Nanobody substitutions against pleckstrin homology domain-containing family J member 1

Target sequence: MRYNEKELRALSRQPAEMAAELGMRGPKKGSVVKRRLVKLVVNFLFYFRTDEAEPLGALLLERCRVSQEEPSAFSISFLEDPERKYHFECCGQEQCQAWVEALRRARWGSDSLEVMSICGKASSSTGMRSRR

Starting nanobody, numbered sequentially: QVQLVESGGGLVQAGDSLRLSCAASGRTLSNSYMGWFRQAPGKERERVASIYPSVGLIDYADSVKGRFTISRDNAKRTLYLQMNTLKPEDTAVYYCAARAPYSPAYWGQGTQVTVSS

The predicted pose of the binder on its target:
């Protein structure tokens, strides 16, 4: 995603909905887990070196899948580029579940498509609730 | 609580323009972002445009870049979508959405846009 770098950096300084130091591994084969400050701001997930104010990068949470891989680990993958997969390690199951829920919610309307909430019924023509 | 109400939809011919409005009422959302979505029959809802007012960042879906413009009137608490050079494939129900931290998005009821060839 190509955004104005100045505006994106300004967004990374806004109050985070959720922030934590997590283990993070990028999609390249052979990459290793590194400690990153990870901040969820609106529908962007920013990641930073733990001692720096400028972000290393950002993930736009659009057309993506958030999966809990293990009790304390989750991944983010992108539908149009399945090999672009990021792995994250939390300190426990509760933190992992909280991150997965927050990330899924941040994906503009996709909460209802994944039926992650109790409101899976089609209460309107937008098709939110389904039998499954 | 926040209520969003879309208006300005209708039946137009290909090449025409329409301007959609989304009036917000209720609690003012801080650090929120807003957008327009659309859903054609039998298709998934897709993002059309989004705006992050706190920093002025705007983003468009590739299918509407150069034709649609999102804007906001803070005084009227209204979000707009100017749709130019409309095509039959733009036919859909258009939804206004806003999201604040720690909550699901707020959605309007939608306004129908139909573009005939």
């Amino acid at each position: 995603m190509r955004y104005n770098e100045k505006e994106l950096r300004a967004l990374s300084r806004q109050p985070a909905e959720m922030a934590a130091e997590l283990g993070m591994r990028g999609p390249k084969k052979g990459s290793v887990v590194k400690r990153r400050l990870v901040k969820l701001v609106v529908n962007f997930l920013f990641y930073f070196r733990t001692d720096e104010a400028e972000p290393l990068g950002a993930l736009l949470l659009e057309r993506c899948r958030v999966s809990q891989e293990e009790p304390s680990a989750f991944s983010i993958s992108f539908l149009e580029d399945p090999e672009r997969k990021y792995h994250f390690e939390c300190c426990g199951q509760e933190q992992c579940q909280a991150w997965v829920e927050a990330l899924r919610r941040a994906r503009w309307g996709s909460d209802s498509l994944e039926v992650m909430s109790i409101c899976g019924k089609a209460s309107s023509s937008t098709g939110m609730r389904s039998r499954r | 609580q926040v209520q969003l109400v879309e208006s300005g939809g209708g039946l137009v011919q290909a090449g025409d323009s329409l301007r959609l409005s989304c009036a917000a009422s209720g609690r003012t959302l801080s650090n929120s972002y807003m957008g327009w979505f659309r859903q054609a029959p039998g298709k998934e809802r897709e993002r059309v445009a989004s705006i992050y007012p706190s920093v002025g960042l705007i983003d468009y879906a590739d299918s509407v870049k150069g034709r649609f413009t999102i804007s906001r009137d803070n005084a009227k608490r209204t979000l707009y979508l100017q749709m130019n050079t409309l095509k039959p494939e733009d036919t859909a129900v258009y939804y206004c959405a806003a999201r604040a931290p720690y909550s699901p998005a707020y959605w309007g009821q939608g306004t129908q846009v139909t573009v005939s060839s």

All structures, contacts and effects on binding here are computational predictions, not measurements.

1. The binder's R99, in CDR3, forms a salt bridge with target E17 and packs against target A106 and the like-charged R105. What does R99->K do?

Result: Computed binding goes up, and this mutant becomes the working design. Lysine gives up the salt bridge but hydrogen bonds to the backbone of target R105 and packs on A106 and W108. The closer engagement with W108 may explain the gain.

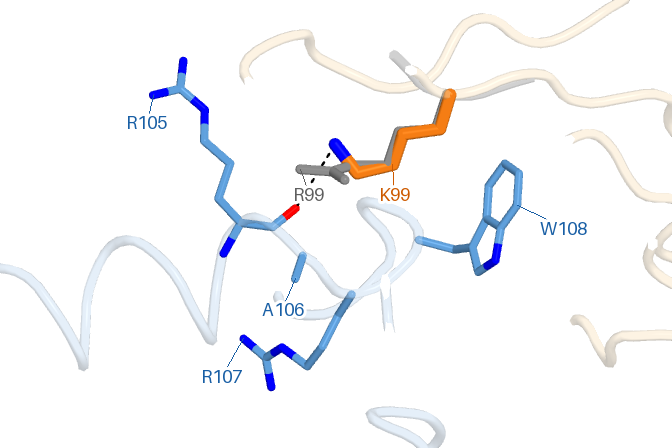
R99->K near target R105 and W108, the old binder overlaid on the new pose, with the old side chain gray, the new orange and target residues blue. These views use one predicted model apiece and draw its polar contacts as dashes; the discussion ignores those that don't recur across predictions.

2. In CDR2, L57 packs on target N4, E7, L8 and F44, while Y102 in CDR3 packs and hydrogen bonds with target E17. How does L57->G + Y102->L fare?

Result: It ranks far lower, with no reliable binding arrangement. Glycine removes a hydrophobic side chain and leucine an aromatic one, so either could be responsible.

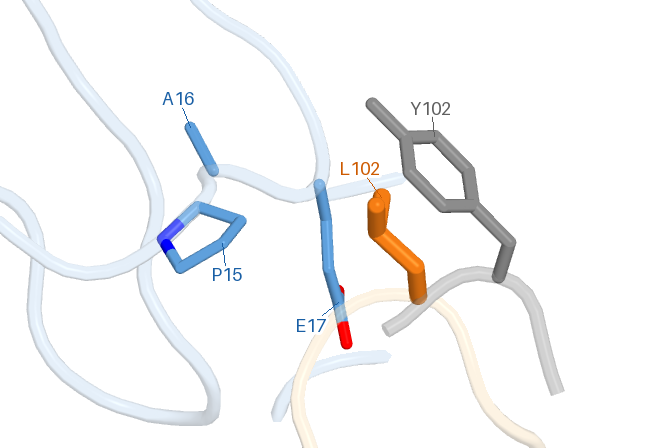
Y102->L beside target P15, A16 and E17.

3. The binder's A105, in CDR3, rests against target W108. What follows from A105->P?

Result: Computed binding goes down. Proline still meets W108, but the binder shifts and its K99 loses the backbone hydrogen bond to target R105. The rigid ring may distort the loop.

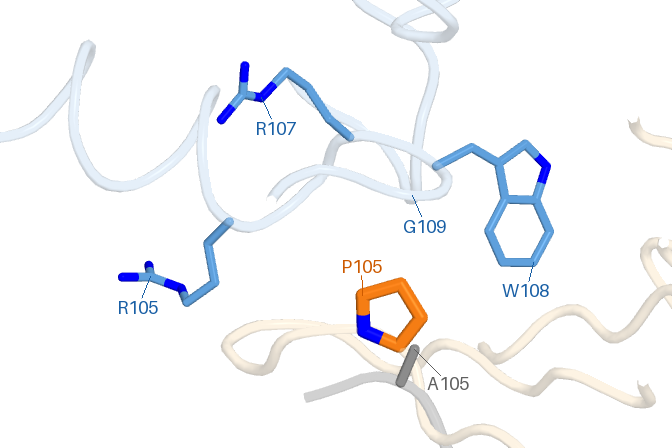
A105->P beside target R105 and W108.

4. With L57 against the target's L8 and F44 patch and Y102 against target E17, what is the effect of L57->A + Y102->R?

Result: The mutant ranks lower and sits differently. Arginine preserves the contacts with target E17, whereas alanine reaches only target E7. Lost hydrophobic packing is a plausible cause, though neither substitution is tested alone.

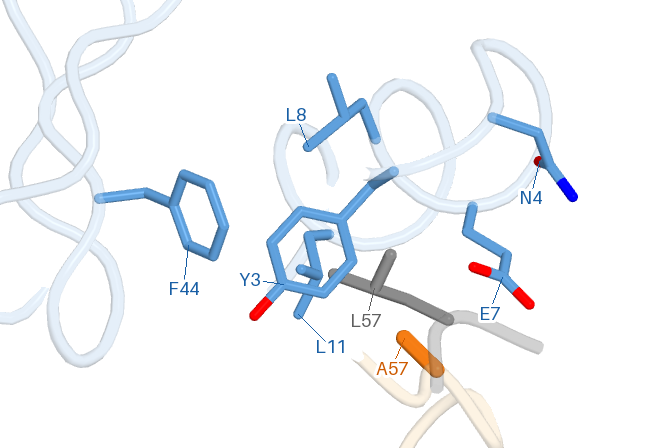
L57->A near target E7, L8 and F44.

5. Y33, in CDR1, lies against target V42, N43 and W108. How does Y33->I compare?

Result: It ranks higher and becomes the working design. Isoleucine keeps V42 and W108, while binder S50 gains a hydrogen bond to target W108 and binder F37 reaches target G109. A smaller hydrophobic side chain probably lets this region settle more closely.

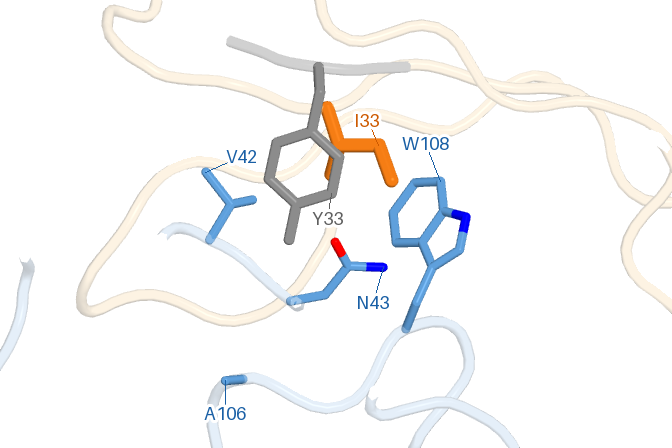
Y33->I among target V42, N43 and W108.

6. L57 now contacts target E7 and F44, and S103 in CDR3 only grazes target R105. What happens with L57->M + S103->E?

Result: Computed binding goes down. Methionine adds target Y3 and L8, but glutamate forms no salt bridge with R105, and binder V55 and P101 lose target Q14 and E17, respectively. These contacts do not reveal which substitution is costly.

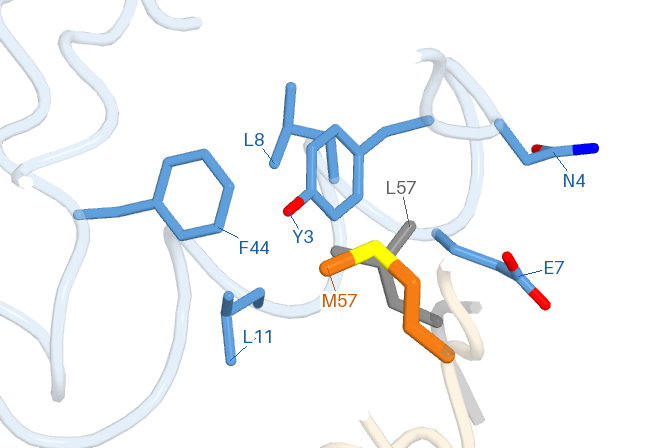
L57->M near target Y3, E7, L8 and F44.

7. Y52, in CDR2, packs on target L11, N43 and F44 and hydrogen bonds to N43. Where does Y52->F rank?

Result: Lower. Phenylalanine packs on target L11, V42 and F44, but the N43 bond disappears, as does the one between binder S50 and target W108. The tyrosine hydroxyl probably helps position the ring.

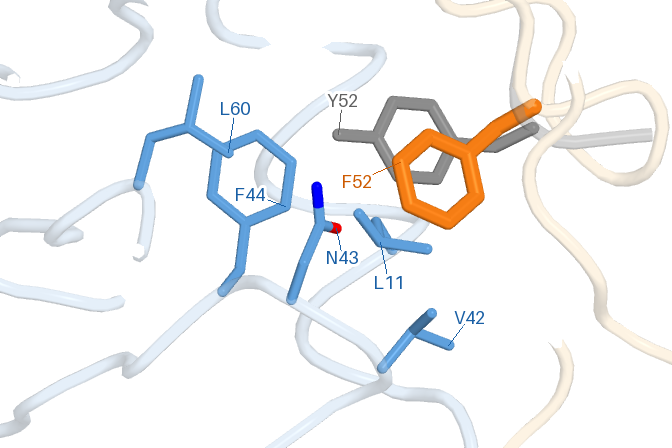
Y52->F among target L11, V42, N43 and F44.

8. At the same position, between target L11, N43 and F44, what does Y52->H do?

Result: Computed binding goes down sharply, and no convincing complex emerges. Histidine is smaller and more polar, so it may match neither tyrosine's hydrophobic packing nor its reach to N43.

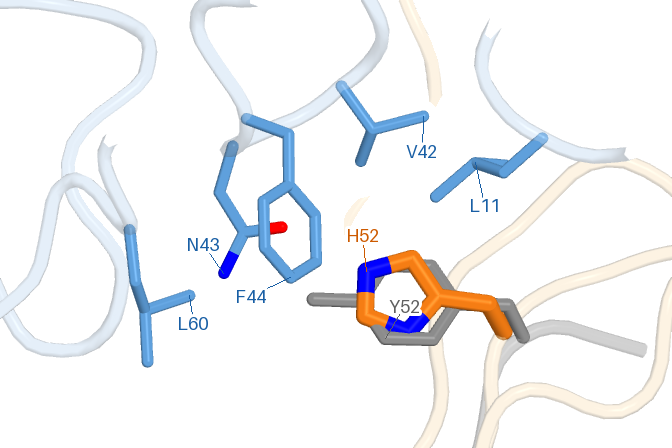
Y52->H, laid onto the earlier design's pose, near target L11, N43 and F44.

9. The binder's S103 lies at the edge of the interface, near target R105. What comes of S103->D?

Result: The ranking is essentially unchanged, and the working design keeps serine. Aspartate also just brushes R105, apparently too loosely for the opposite charges to help.

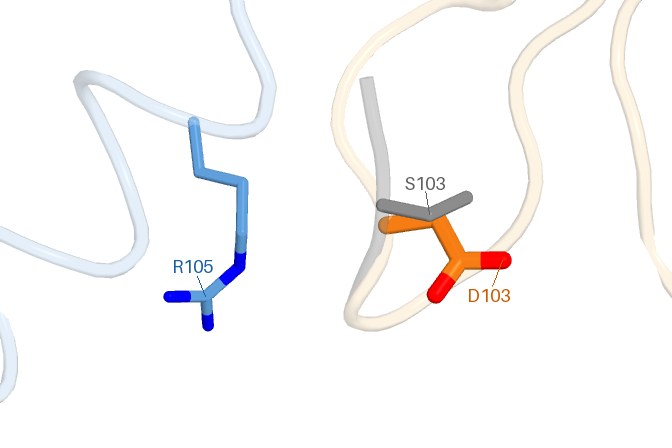
S103->D near target R105.

10. D59, in CDR2, packs and hydrogen bonds with target Y3. How does D59->W fare?

Result: It ranks lower. Tryptophan still packs on Y3, but binder S50 loses its hydrogen bond to target W108 and binder Y52 its packing on target N43. The bulky ring may displace its neighbours.

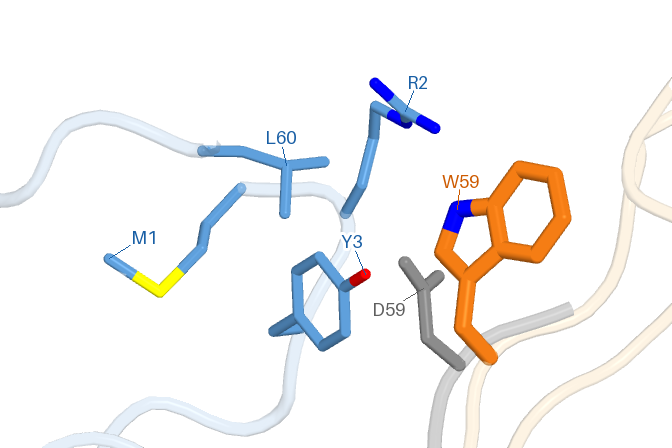
D59->W beside target R2 and Y3.

11. G56, in CDR2, has only marginal contact with target E7. What is the effect of G56->P?

Result: Computed binding goes down. Proline adds no real contact, and binder P101 loses target E17. The contacts explain little, though the loop may need glycine's backbone freedom.

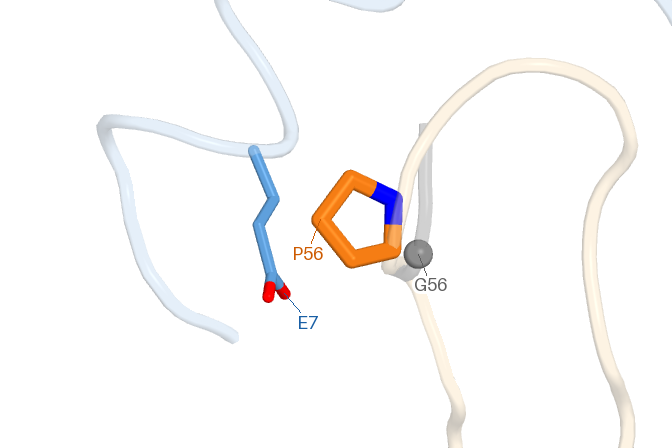
G56->P near target E7.

12. S54, in CDR2, skims target L11 and Q14, while K99 bonds to the target R105 backbone and packs on A106 and W108. What does S54->G + K99->R do?

Result: Computed binding goes up, and both substitutions enter the working design. Arginine keeps lysine's contacts, regains the salt bridge with target E17 and bonds to the target V42 backbone. Binder Y52 and P53 also pack on V42. Since lysine ranked higher earlier, arginine's value may depend on I33 or G54, and the credit cannot be divided.

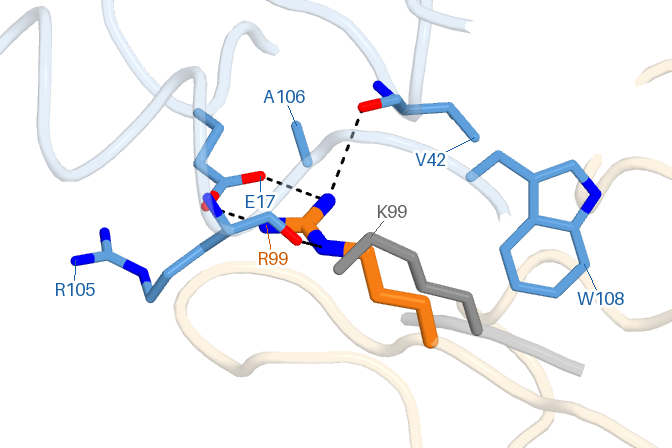
K99->R among target E17, V42, R105 and W108.

13. S50, in CDR2, hydrogen bonds to target W108. How does S50->L compare?

Result: It ranks far lower, and no dependable pose is found. Leucine cannot make that side-chain bond and is probably too large for the space.

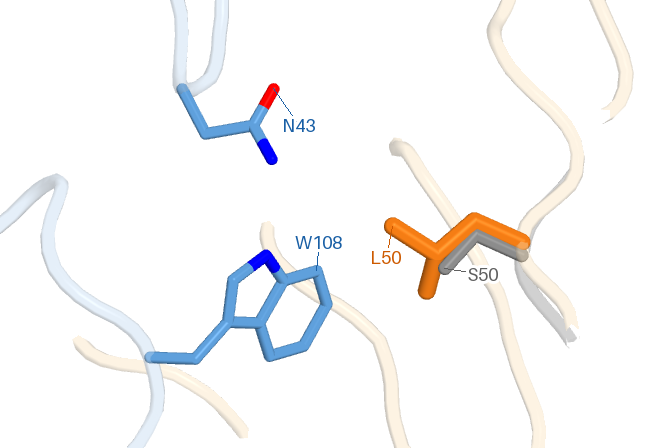
S50->L near target N43 and W108.

14. What happens when the same serine, the partner of target W108, undergoes S50->R?

Result: Computed binding goes down steeply. Arginine bonds to target Y3, forms a salt bridge with E62 and packs on W108, but the W108 hydrogen bond is gone, along with binder D59's salt bridge to target R2. New contacts apparently cannot compensate for crowding this site.

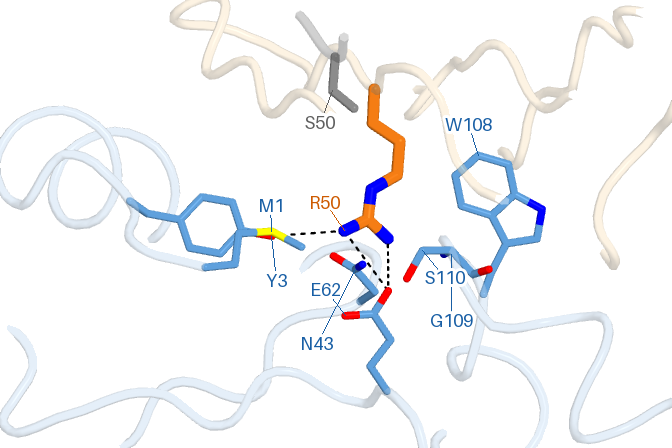
S50->R among target Y3, E62 and W108.

15. L57 now packs only on target E7, and D59 pairs with target R2. Where does L57->M + D59->A rank?

Result: Higher, so it becomes the working design. Methionine spans target Y3, E7 and L8, and alanine trades the salt bridge for packing on Y3. Broader nonpolar contact may be the reason, but methionine also appeared in a lower-ranked pair, so it cannot take the credit alone.

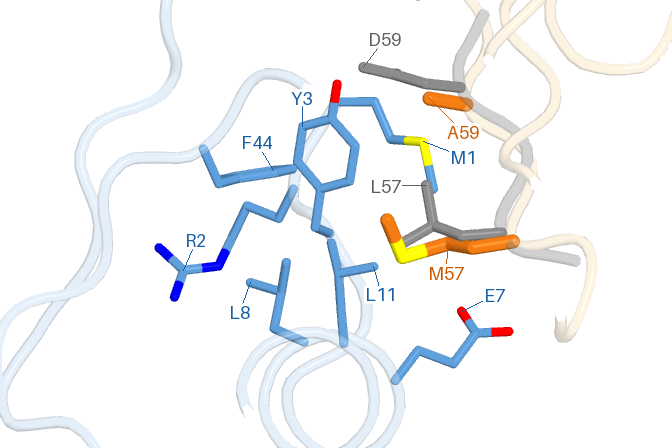
L57->M + D59->A near target R2, Y3, E7 and L8.

16. G35, in CDR1, lies just within reach of target W108. What follows from G35->K?

Result: The mutant ranks far lower. Lysine packs on W108 and forms a salt bridge with target E62, but the hydrogen bonds from binder S50 to W108 and from binder R99 to target V42 are lost. It probably intrudes on space that W108 needs.

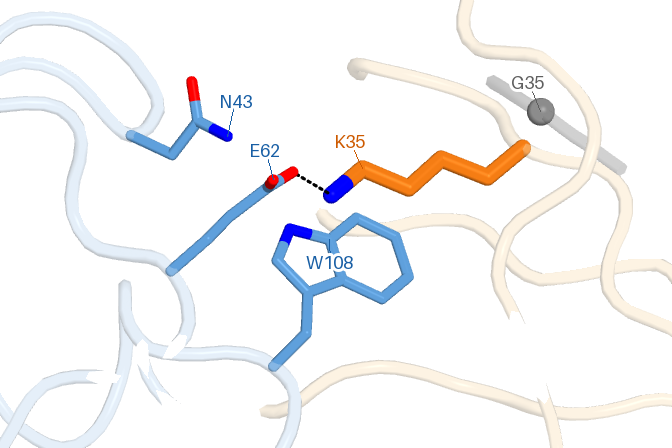
G35->K near target E62 and W108.

17. S50 bonds to target W108, and A59 rests on target Y3. What does S50->M + A59->L do?

Result: Computed binding goes down greatly. Methionine packs on W108 and leucine on target Y3, F44 and L60, yet the hydrogen bonds to target W108 and V42 vanish. This fits the other S50 replacements, although leucine may contribute.

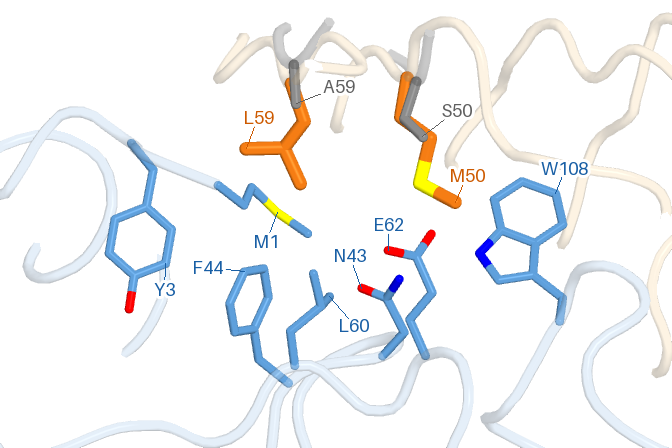
S50->M + A59->L near target Y3, F44, L60 and W108.

The best design is mutant 15, which carries Y33->I + S54->G + L57->M + D59->A, with R99 restored. It ranks far higher than the start, and its interface is predicted with confidence.

Final sequence: QVQLVESGGGLVQAGDSLRLSCAASGRTLSNSIMGWFRQAPGKERERVASIYPGVGMIAYADSVKGRFTISRDNAKRTLYLQMNTLKPEDTAVYYCAARAPYSPAYWGQGTQVTVSS

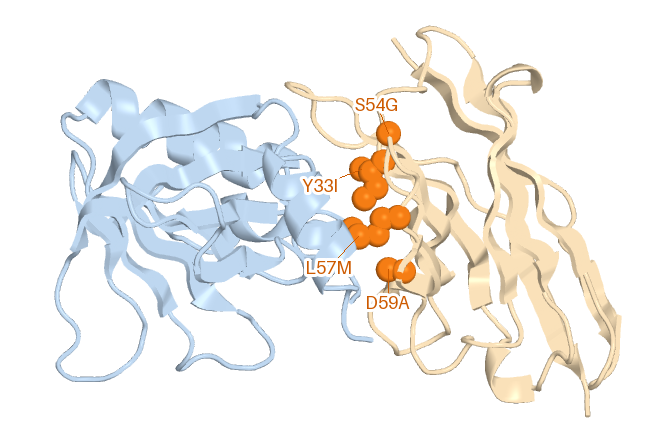
The final complex, with the target pale blue, the binder pale orange and side chains that differ from the start as orange spheres.

The predictions favor a binder that surrounds target W108 without crowding it: a compact hydrophobic I33, a small hydrogen-bonding S50 and glycine at 35, supported by F37 and A97. Binder position 52 is best served by tyrosine, which packs on target L11 and F44 and bonds to N43. Near target Y3, E7 and L8, the favored pairing is a long hydrophobic residue at 57 with a small one at 59.

In CDR3, a positive side chain at 99 reaches the target R105 backbone, and in the final setting arginine also engages target E17 and V42. Binder P101 and Y102 pack on E17, while framework E44 and R47 form salt bridges with target R63 and E62.

The predictions disfavor larger side chains at binder positions 35 and 50, even when they add salt bridges, as well as tryptophan at 59, proline at 56 or 105, and phenylalanine or histidine at 52. Mutants that shorten 57 while changing 102 also rank lower, and negative charge at 103 shows no predicted benefit.